Biochemist: The site on this four-helix bundle protein from Bacteroidota mixes aromatic and aliphatic side chains with charges and loop backbone. How can a minibinder cover the greasy parts without stranding polar groups away from water?

The target sequence is: MAKVDKFEDLHCWQEARILIREIYRISNSQELKTDYSLKDQIRRASVSGMNNIAEGFSRYNVKECVRFLNIAQSSMTEVKSMLYILEDIGYVEKERLIGLHDQVDKTKKLTLGFIRYLVGRKVTKT

The starting binder is: NIIEELEKEAKKLKKLIKKIDDEDVKEIASDIVIFLYTDVYVLARLKKRGKDGGDTDEIEDELKQLLKQLKKLNKVLKKAIKKEKKDKKKKKR

Here is the predicted structure of the unmutated complex.
Amino acid sequence: MAKVDKFEDLHCWQEARILIREIYRISNSQELKTDYSLKDQIRRASVSGMNNIAEGFSRYNVKECVRFLNIAQSSMTEVKSMLYILEDIGYVEKERLIGLHDQVDKTKKLTLGFIRYLVGRKVTKT
Amino acid sequence: NIIEELEKEAKKLKKLIKKIDDEDVKEIASDIVIFLYTDVYVLARLKKRGKDGGDTDEIEDELKQLLKQLKKLNKVLKKAIKKEKKDKKKKKR
Repeated sequence: MAKVDKFEDLHCWQEARILIREIYRISNSQELKTDYSLKDQIRRASVSGMNNIAEGFSRYNVKECVRFLNIAQSSMTEVKSMLYILEDIGYVEKERLIGLHDQVDKTKKLTLGFIRYLVGRKVTKT
Repeated sequence: NIIEELEKEAKKLKKLIKKIDDEDVKEIASDIVIFLYTDVYVLARLKKRGKDGGDTDEIEDELKQLLKQLKKLNKVLKKAIKKEKKDKKKKKR
């Protein structure tokens, strides 16, 4: 039997981890560091994305996995929405925001692709 | 042996994934394979433990369904790779 894979091996999880790293780095910037409400909200959304991918994978149940993955992709949408706030108020350089948008889009794309596969698979389990 | 058939199909899948040019598609397919291997591992363990337990028929049906899904995914990926080859030929002109 082949090696048992872990949620850490999932590319969608790995991309979410990269996003969190970047979110924490920018949230320690001079302007965002003291905007506690915005900082807290964007951190929570990004962490929720990564954690729901891990939890969905660990369920060993297709229906539950889809439920958690949908929460994860919704959390990525929330992060993306807040990136526009950062753009409008000028807390973060435009070049860095482009990279963050790309990272959110990549993470969401992988998660949705996984969801689409699971939704197309019919499994009846008790 | 159904477990051996599942492993053979999964190996085919891994080889096909390496041929995919689109990195996003490759990574999505890889995550799907990771999920499928977890299913095979769990079901194989349940089959061994349940040999005297009486639930073997349901586990066997699950394994057969998983094999169908692996074969279907192999067909889908072969089509995707073929499409990528056609698109590459158009761009080289």

Structural biologist: Its second helix lies across the site, with the third alongside. All structures and binding effects here are computed, and would take experiments to confirm.

Biochemist: What does Tyr37Leu + Thr38Ala do to the binder?

Structural biologist: The modelled interaction gets much stronger, and this becomes the parent sequence. On helix 2, Thr38 touches target Tyr60, whereas Ala38 also reaches Phe57. Tyr37 only grazes target Asp5, and Leu37 has no lasting contact. A small, helix-favoring alanine may seat better against the rings, though neither substitution is tested alone.

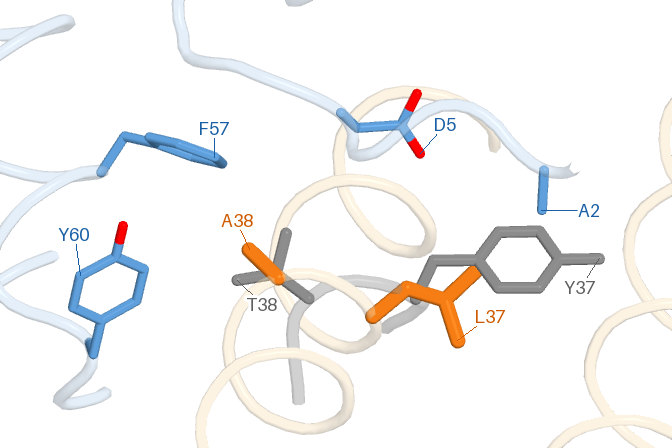
Tyr37Leu + Thr38Ala near target Asp5, Phe57 and Tyr60, with old side chains gray, new ones orange and target residues blue. Only one of the repeated predictions is pictured each time, with dashes for its possible hydrogen bonds; the text counts only contacts that most of the models share.

Biochemist: What about Asp31Phe + Lys72Glu?

Structural biologist: The pair is predicted to destabilize the complex severely. Asp31, on helix 2, hydrogen-bonds to target His11 and to the backbone of His11 and Cys12, which a phenyl ring cannot do. On helix 3, Glu72 reverses a charge beside target Arg121. No reliable binding arrangement emerges, so the new contacts are unknown.

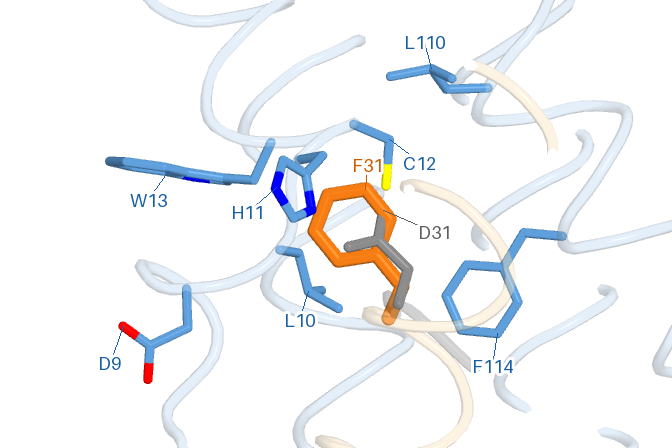
Asp31Phe overlaid on the parent pose, near target Leu10, His11, Cys12 and Phe114.

Biochemist: And Ser30Ile + Phe35Leu?

Structural biologist: That is predicted to be neutral, so the parent sequence stays. Ile30 rests against target His11, which serine only brushes. Leu35 keeps phenylalanine's contacts with target Phe57, Cys65, Phe114 and Leu118 but loses Val62. A gain may offset a loss.

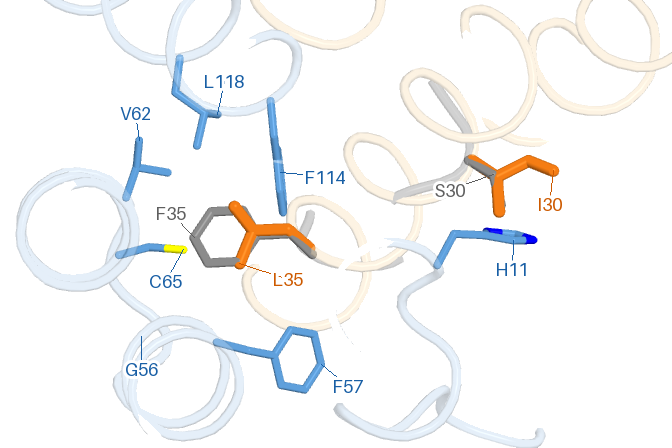
Ser30Ile + Phe35Leu with target His11, Phe57, Val62 and Phe114.

Biochemist: How does Asp31Glu + Phe35Leu fare?

Structural biologist: It is expected to be a far weaker binder, with no dependable placement on the target. Since Leu35 is tolerated in the previous design, suspicion falls on Glu31. It keeps the charge, but an extra methylene probably pushes the carboxylate out of register with the target backbone.

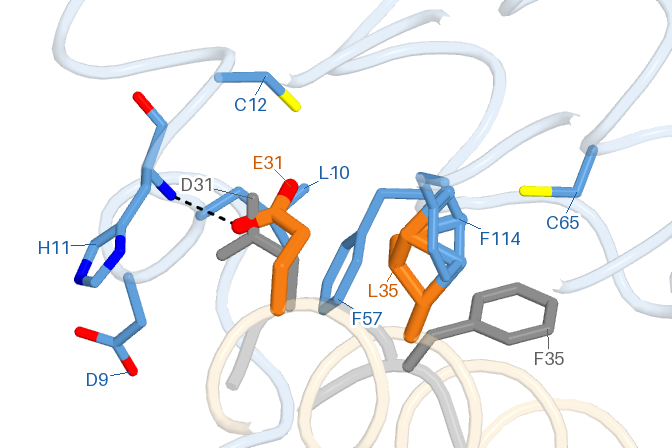
Asp31Glu + Phe35Leu with target His11, Cys12, Phe57 and Phe114.

Biochemist: What happens with Glu27Leu + Phe35Tyr?

Structural biologist: The modelled interaction is essentially unchanged, and neither is kept. Leu27 still touches target His11 and Leu110, giving up a salt bridge to Lys106 but also removing a like charge near Glu15, effects that may cancel. Tyr35 stays in the hydrophobic pocket, trading contact with target Val62 for a hydrogen bond to the Arg59 backbone.

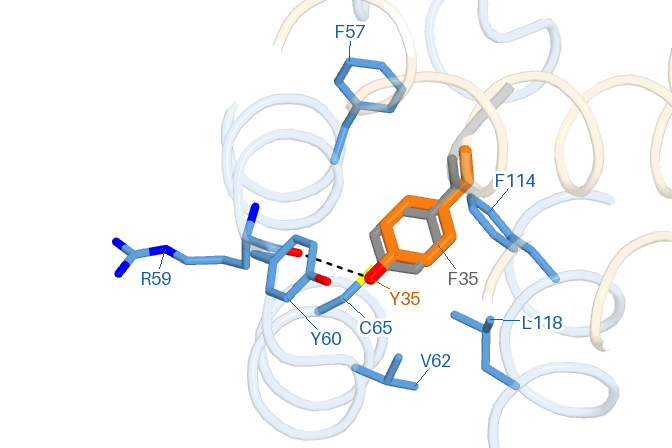
Phe35Tyr among target Phe57, Arg59, Val62 and Phe114.

Biochemist: And Ile32Leu + Phe35Asn?

Structural biologist: This is predicted to be highly deleterious, leaving no trustworthy pose. Small, polar asparagine is probably a poor filler for the pocket that binder Phe35 occupies. Reshaping Ile32, which lies against target Phe114 and Tyr117, may contribute.

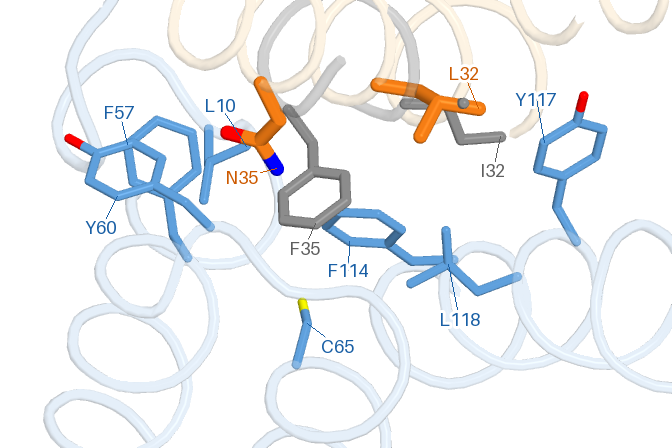
Ile32Leu + Phe35Asn overlaid on the parent pose, near target Phe57, Phe114, Tyr117 and Leu118.

Biochemist: What of Lys72Arg + Leu73Ile, on helix 3?

Structural biologist: The modelled interaction gets much weaker. Arg72 loses lysine's contact with target Arg121, while Ile73 still meets Tyr117. Binder Asp31 and Ile32 both lose target Phe114, so these conservative substitutions may shift how the helices sit, despite new polar contacts elsewhere.

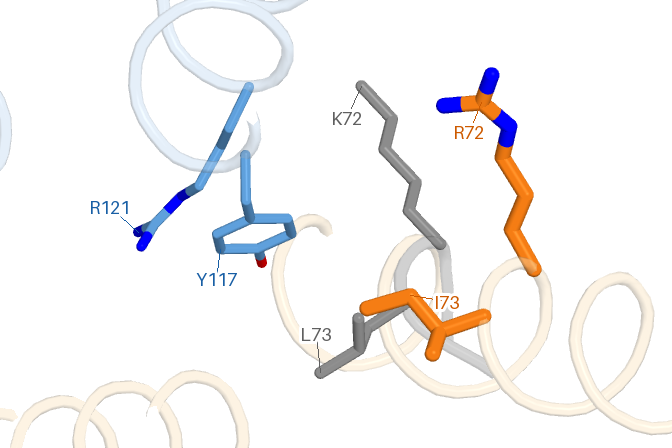
Lys72Arg + Leu73Ile beside target Tyr117 and Arg121.

Biochemist: How about Tyr41Leu + Leu73Val?

Structural biologist: That design is expected to be a weaker binder. Leu41 retains target Val4, and Val73 retains target Tyr117. Smaller side chains may cover them less fully, but the contacts offer no clear explanation.

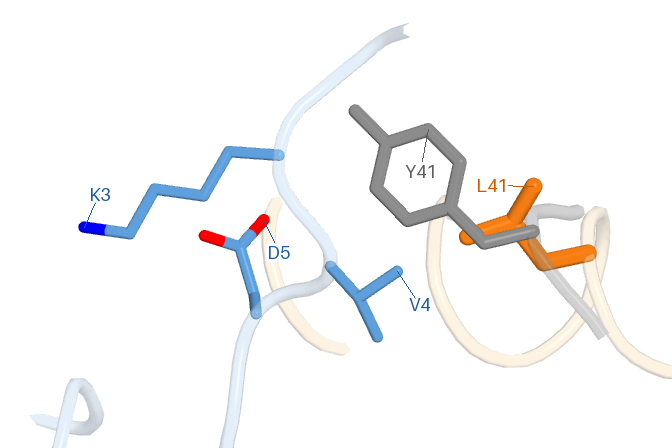
Tyr41Leu near target Lys3, Val4 and Asp5.

Biochemist: And Asp24Tyr + Ile32Tyr?

Structural biologist: Together they are predicted to destabilize the complex. Tyr24 lies against target Lys106, Lys109 and Leu110 but forfeits aspartate's salt bridges to those lysines. Tyr32 adds target Leu118 to its neighbors. Lost charge pairing or a poorly accommodated hydroxyl could outweigh the added packing.

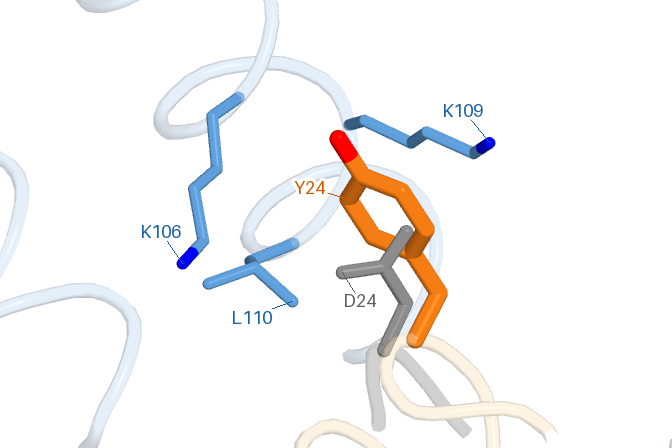
Asp24Tyr beside target Lys106, Lys109 and Leu110.

Biochemist: What does Phe35Tyr + Leu73Asn do?

Structural biologist: It is predicted to be strongly deleterious. Tyr35 keeps the pocket contacts, while Asn73 replaces leucine's packing against target Tyr117 with a hydrogen bond. As Tyr35 is tolerated alongside Leu27, lost nonpolar cover at position 73 is the likelier cause.

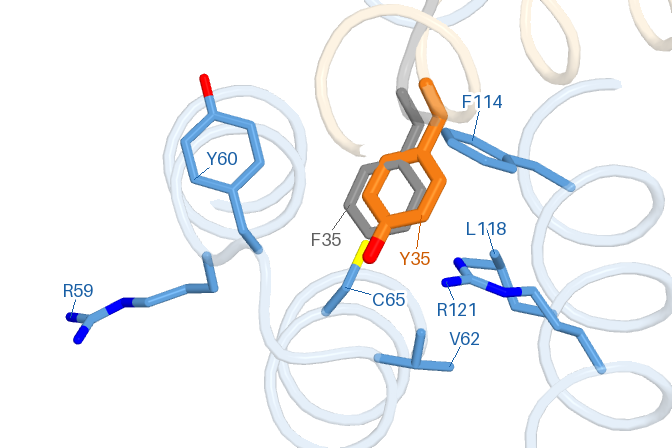
Phe35Tyr among target Val62, Cys65, Phe114 and Leu118.

Biochemist: And Ile28Met + Tyr41Asn?

Structural biologist: The modelled interaction weakens greatly. Met28 keeps isoleucine's contacts with target Leu110 and Gly113 and adds Lys109. Asn41 loses target Val4 and only skims Lys3, suggesting that this end of the binder helix needs hydrophobic bulk.

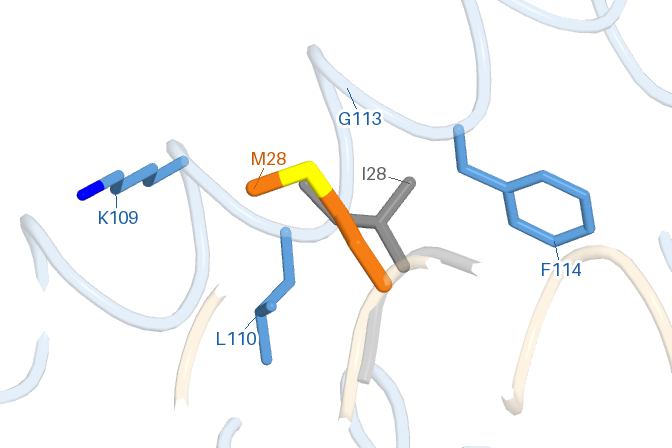
Ile28Met near target Lys109, Leu110 and Gly113.

Biochemist: What about Asp31Phe + Ile34Trp?

Structural biologist: A much weaker binder is expected, and its position on the target is unresolved. The Asp31 side chain and its hydrogen bonding are again removed. Tryptophan may also crowd the space that Ile34 fills among target Asp5, Asp9, Leu10 and Phe57.

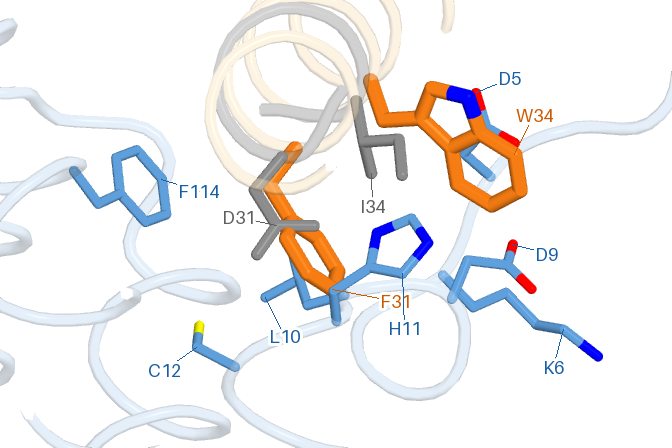
Asp31Phe + Ile34Trp overlaid on the parent pose, near target Asp5, Asp9, Leu10 and His11.

Biochemist: How does Ile32Phe + Leu37Gln fare?

Structural biologist: It is predicted to stabilize the complex, and becomes the parent sequence. Phe32 keeps target Tyr117 and exchanges Phe114 for Leu118, while Gln37 just brushes target Asp5. Binder Ile28, Phe35 and Glu62 gain target Tyr117, Tyr60 and Asn61, respectively. The ring may improve the fit and glutamine may suit an exposed position, but their effects cannot be separated.

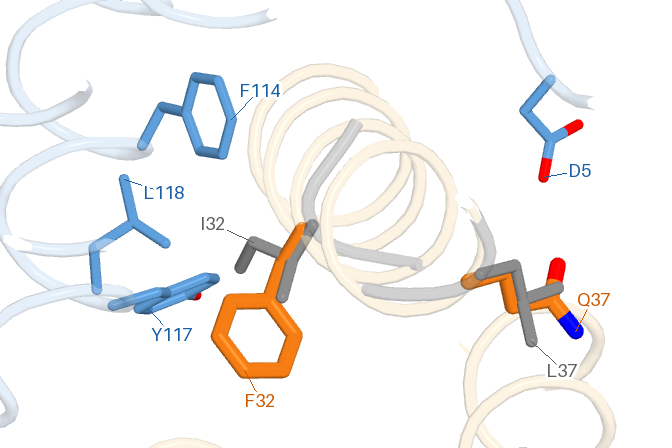
Ile32Phe + Leu37Gln with target Asp5, Phe114, Tyr117 and Leu118.

Biochemist: From that parent, what does Glu27Ala + Ile28Met do?

Structural biologist: The pair is predicted to be neutral and is not carried forward. Ala27 touches target His11 and Leu110, shedding both the Lys106 salt bridge and the charge near Glu15. Met28 again adds target Lys109. Its tolerance here points toward Asn41 in the earlier loss, although the parent differs.

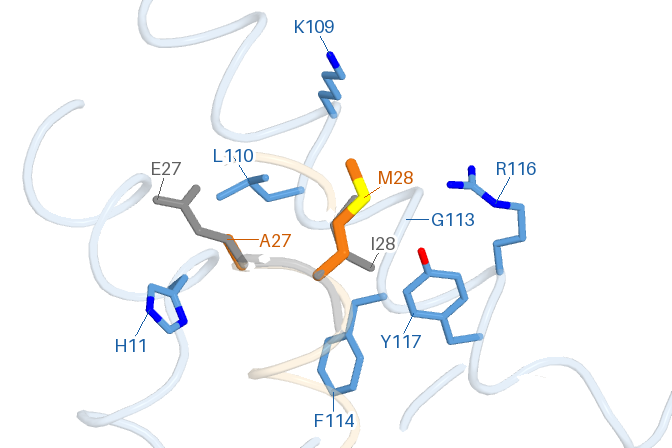
Glu27Ala + Ile28Met near target His11, Lys109, Leu110 and Tyr117.

Biochemist: And Ile28Gln + Val76Ala?

Structural biologist: That is predicted to destabilize the complex greatly, with no credible docking arrangement. Binder Val76 has no persistent target contact in this parent, whereas Ile28 covers target Leu110, Gly113 and Tyr117. An amide probably suits that nonpolar patch badly, though Ala76 could also affect the binder's own packing.

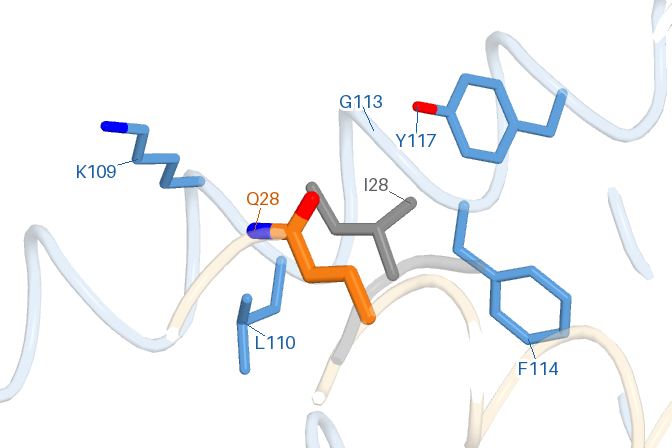
Ile28Gln overlaid on the parent pose, near target Leu110, Gly113 and Tyr117.

Biochemist: What about Gln69Asp + Ala80Asn?

Structural biologist: The modelled interaction gets weaker. Gln69, on helix 3, touches target Leu118 and hydrogen-bonds to the backbone of Val119 and Gly120. Asp69 loses all of this, plausibly because it is shorter and lacks a side-chain donor. Neither residue at position 80 engages the target steadily.

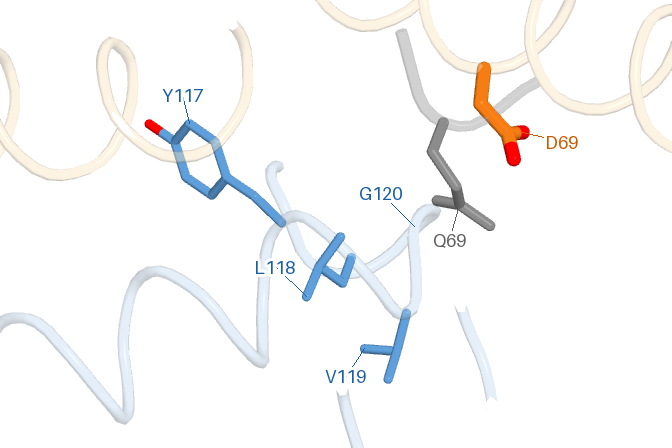
Gln69Asp beside target Leu118, Val119 and Gly120.

Biochemist: And Phe32Leu + Phe35Leu?

Structural biologist: This is expected to be a far weaker binder. Leu32 keeps target Tyr117 and Leu118 and adds Phe114, but Leu35 loses target Tyr60, Asn61 and Val62. Binder Glu62 also loses contacts there. Leu35 is tolerated alongside Ile30 in the earlier parent, so the cost may reflect this parent's broader pocket contacts or the removal of both rings.

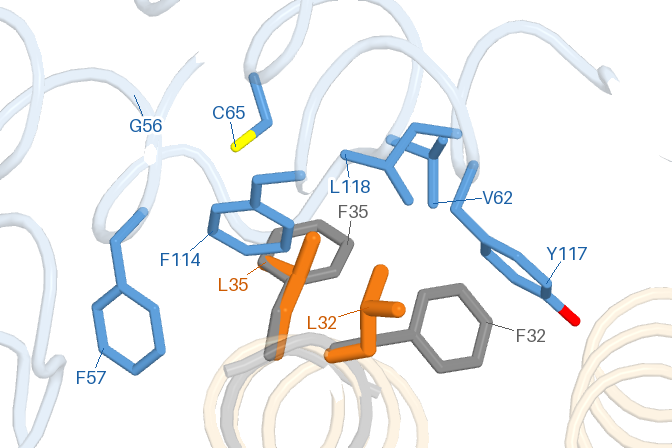
Phe32Leu + Phe35Leu among target Phe57, Val62, Phe114 and Tyr117.

Biochemist: What does Val25Leu + Ile28Gln do?

Structural biologist: It is predicted to be very deleterious. Position 25 only grazes target Tyr117 either way. Gln28 keeps isoleucine's neighbors and even hydrogen-bonds to the backbone of target Lys109, but that probably fails to repay the cost of taking an amide out of water.

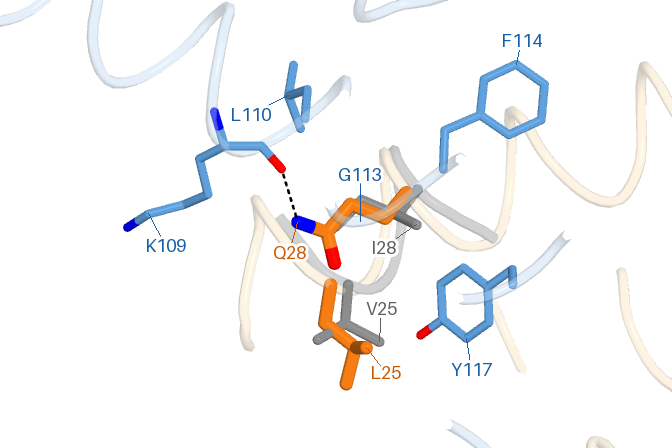
Val25Leu + Ile28Gln near target Lys109, Leu110, Gly113 and Tyr117.

Biochemist: Which design comes out best overall?

Structural biologist: The one carrying Ile32Phe + Tyr37Gln + Thr38Ala relative to the start. It is expected to be a much stronger binder, and its interface is modelled with confidence.

Its sequence is: NIIEELEKEAKKLKKLIKKIDDEDVKEIASDFVIFLQADVYVLARLKKRGKDGGDTDEIEDELKQLLKQLKKLNKVLKKAIKKEKKDKKKKKR

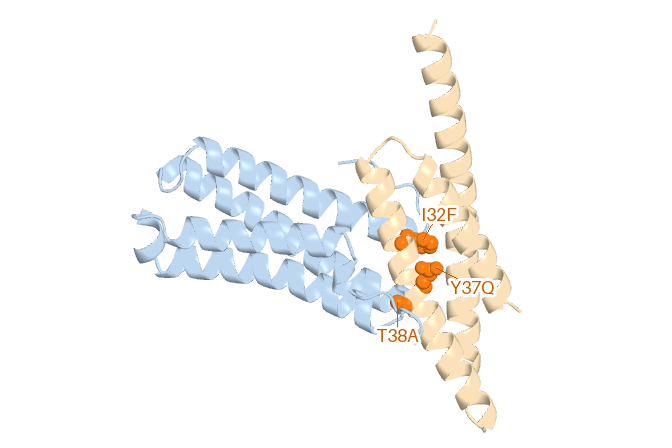
The whole final complex, with the target pale blue, the binder pale orange and the side chains of Ile32Phe + Tyr37Gln + Thr38Ala as orange spheres.

Biochemist: So what does this target want from a binder?

Structural biologist: The predictions favor a precisely placed aspartate surrounded by hydrophobic packing. On helix 2, that means Asp31 against the backbone of target His11 and Cys12, nonpolar Ile28 over target Leu110 and Gly113, Phe32 against target Tyr117 and Leu118, and Phe35 in the pocket around target Phe57 and Phe114. They also favor Ile34, a small Ala38 and a bulky Tyr41, with Asp24 pairing with the target lysines. On helix 3, Gln69 reaches the target backbone and Leu73 covers target Tyr117. Binder positions 27 and 37 appear more forgiving.

The predictions disfavor lengthening or removing the carboxylate at 31, putting amides at 28, 35, 41 or 73, and replacing both phenylalanines with leucine. Even conservative changes at 72 and 73 together look costly. Because the substitutions come in pairs, each single-position preference remains an inference.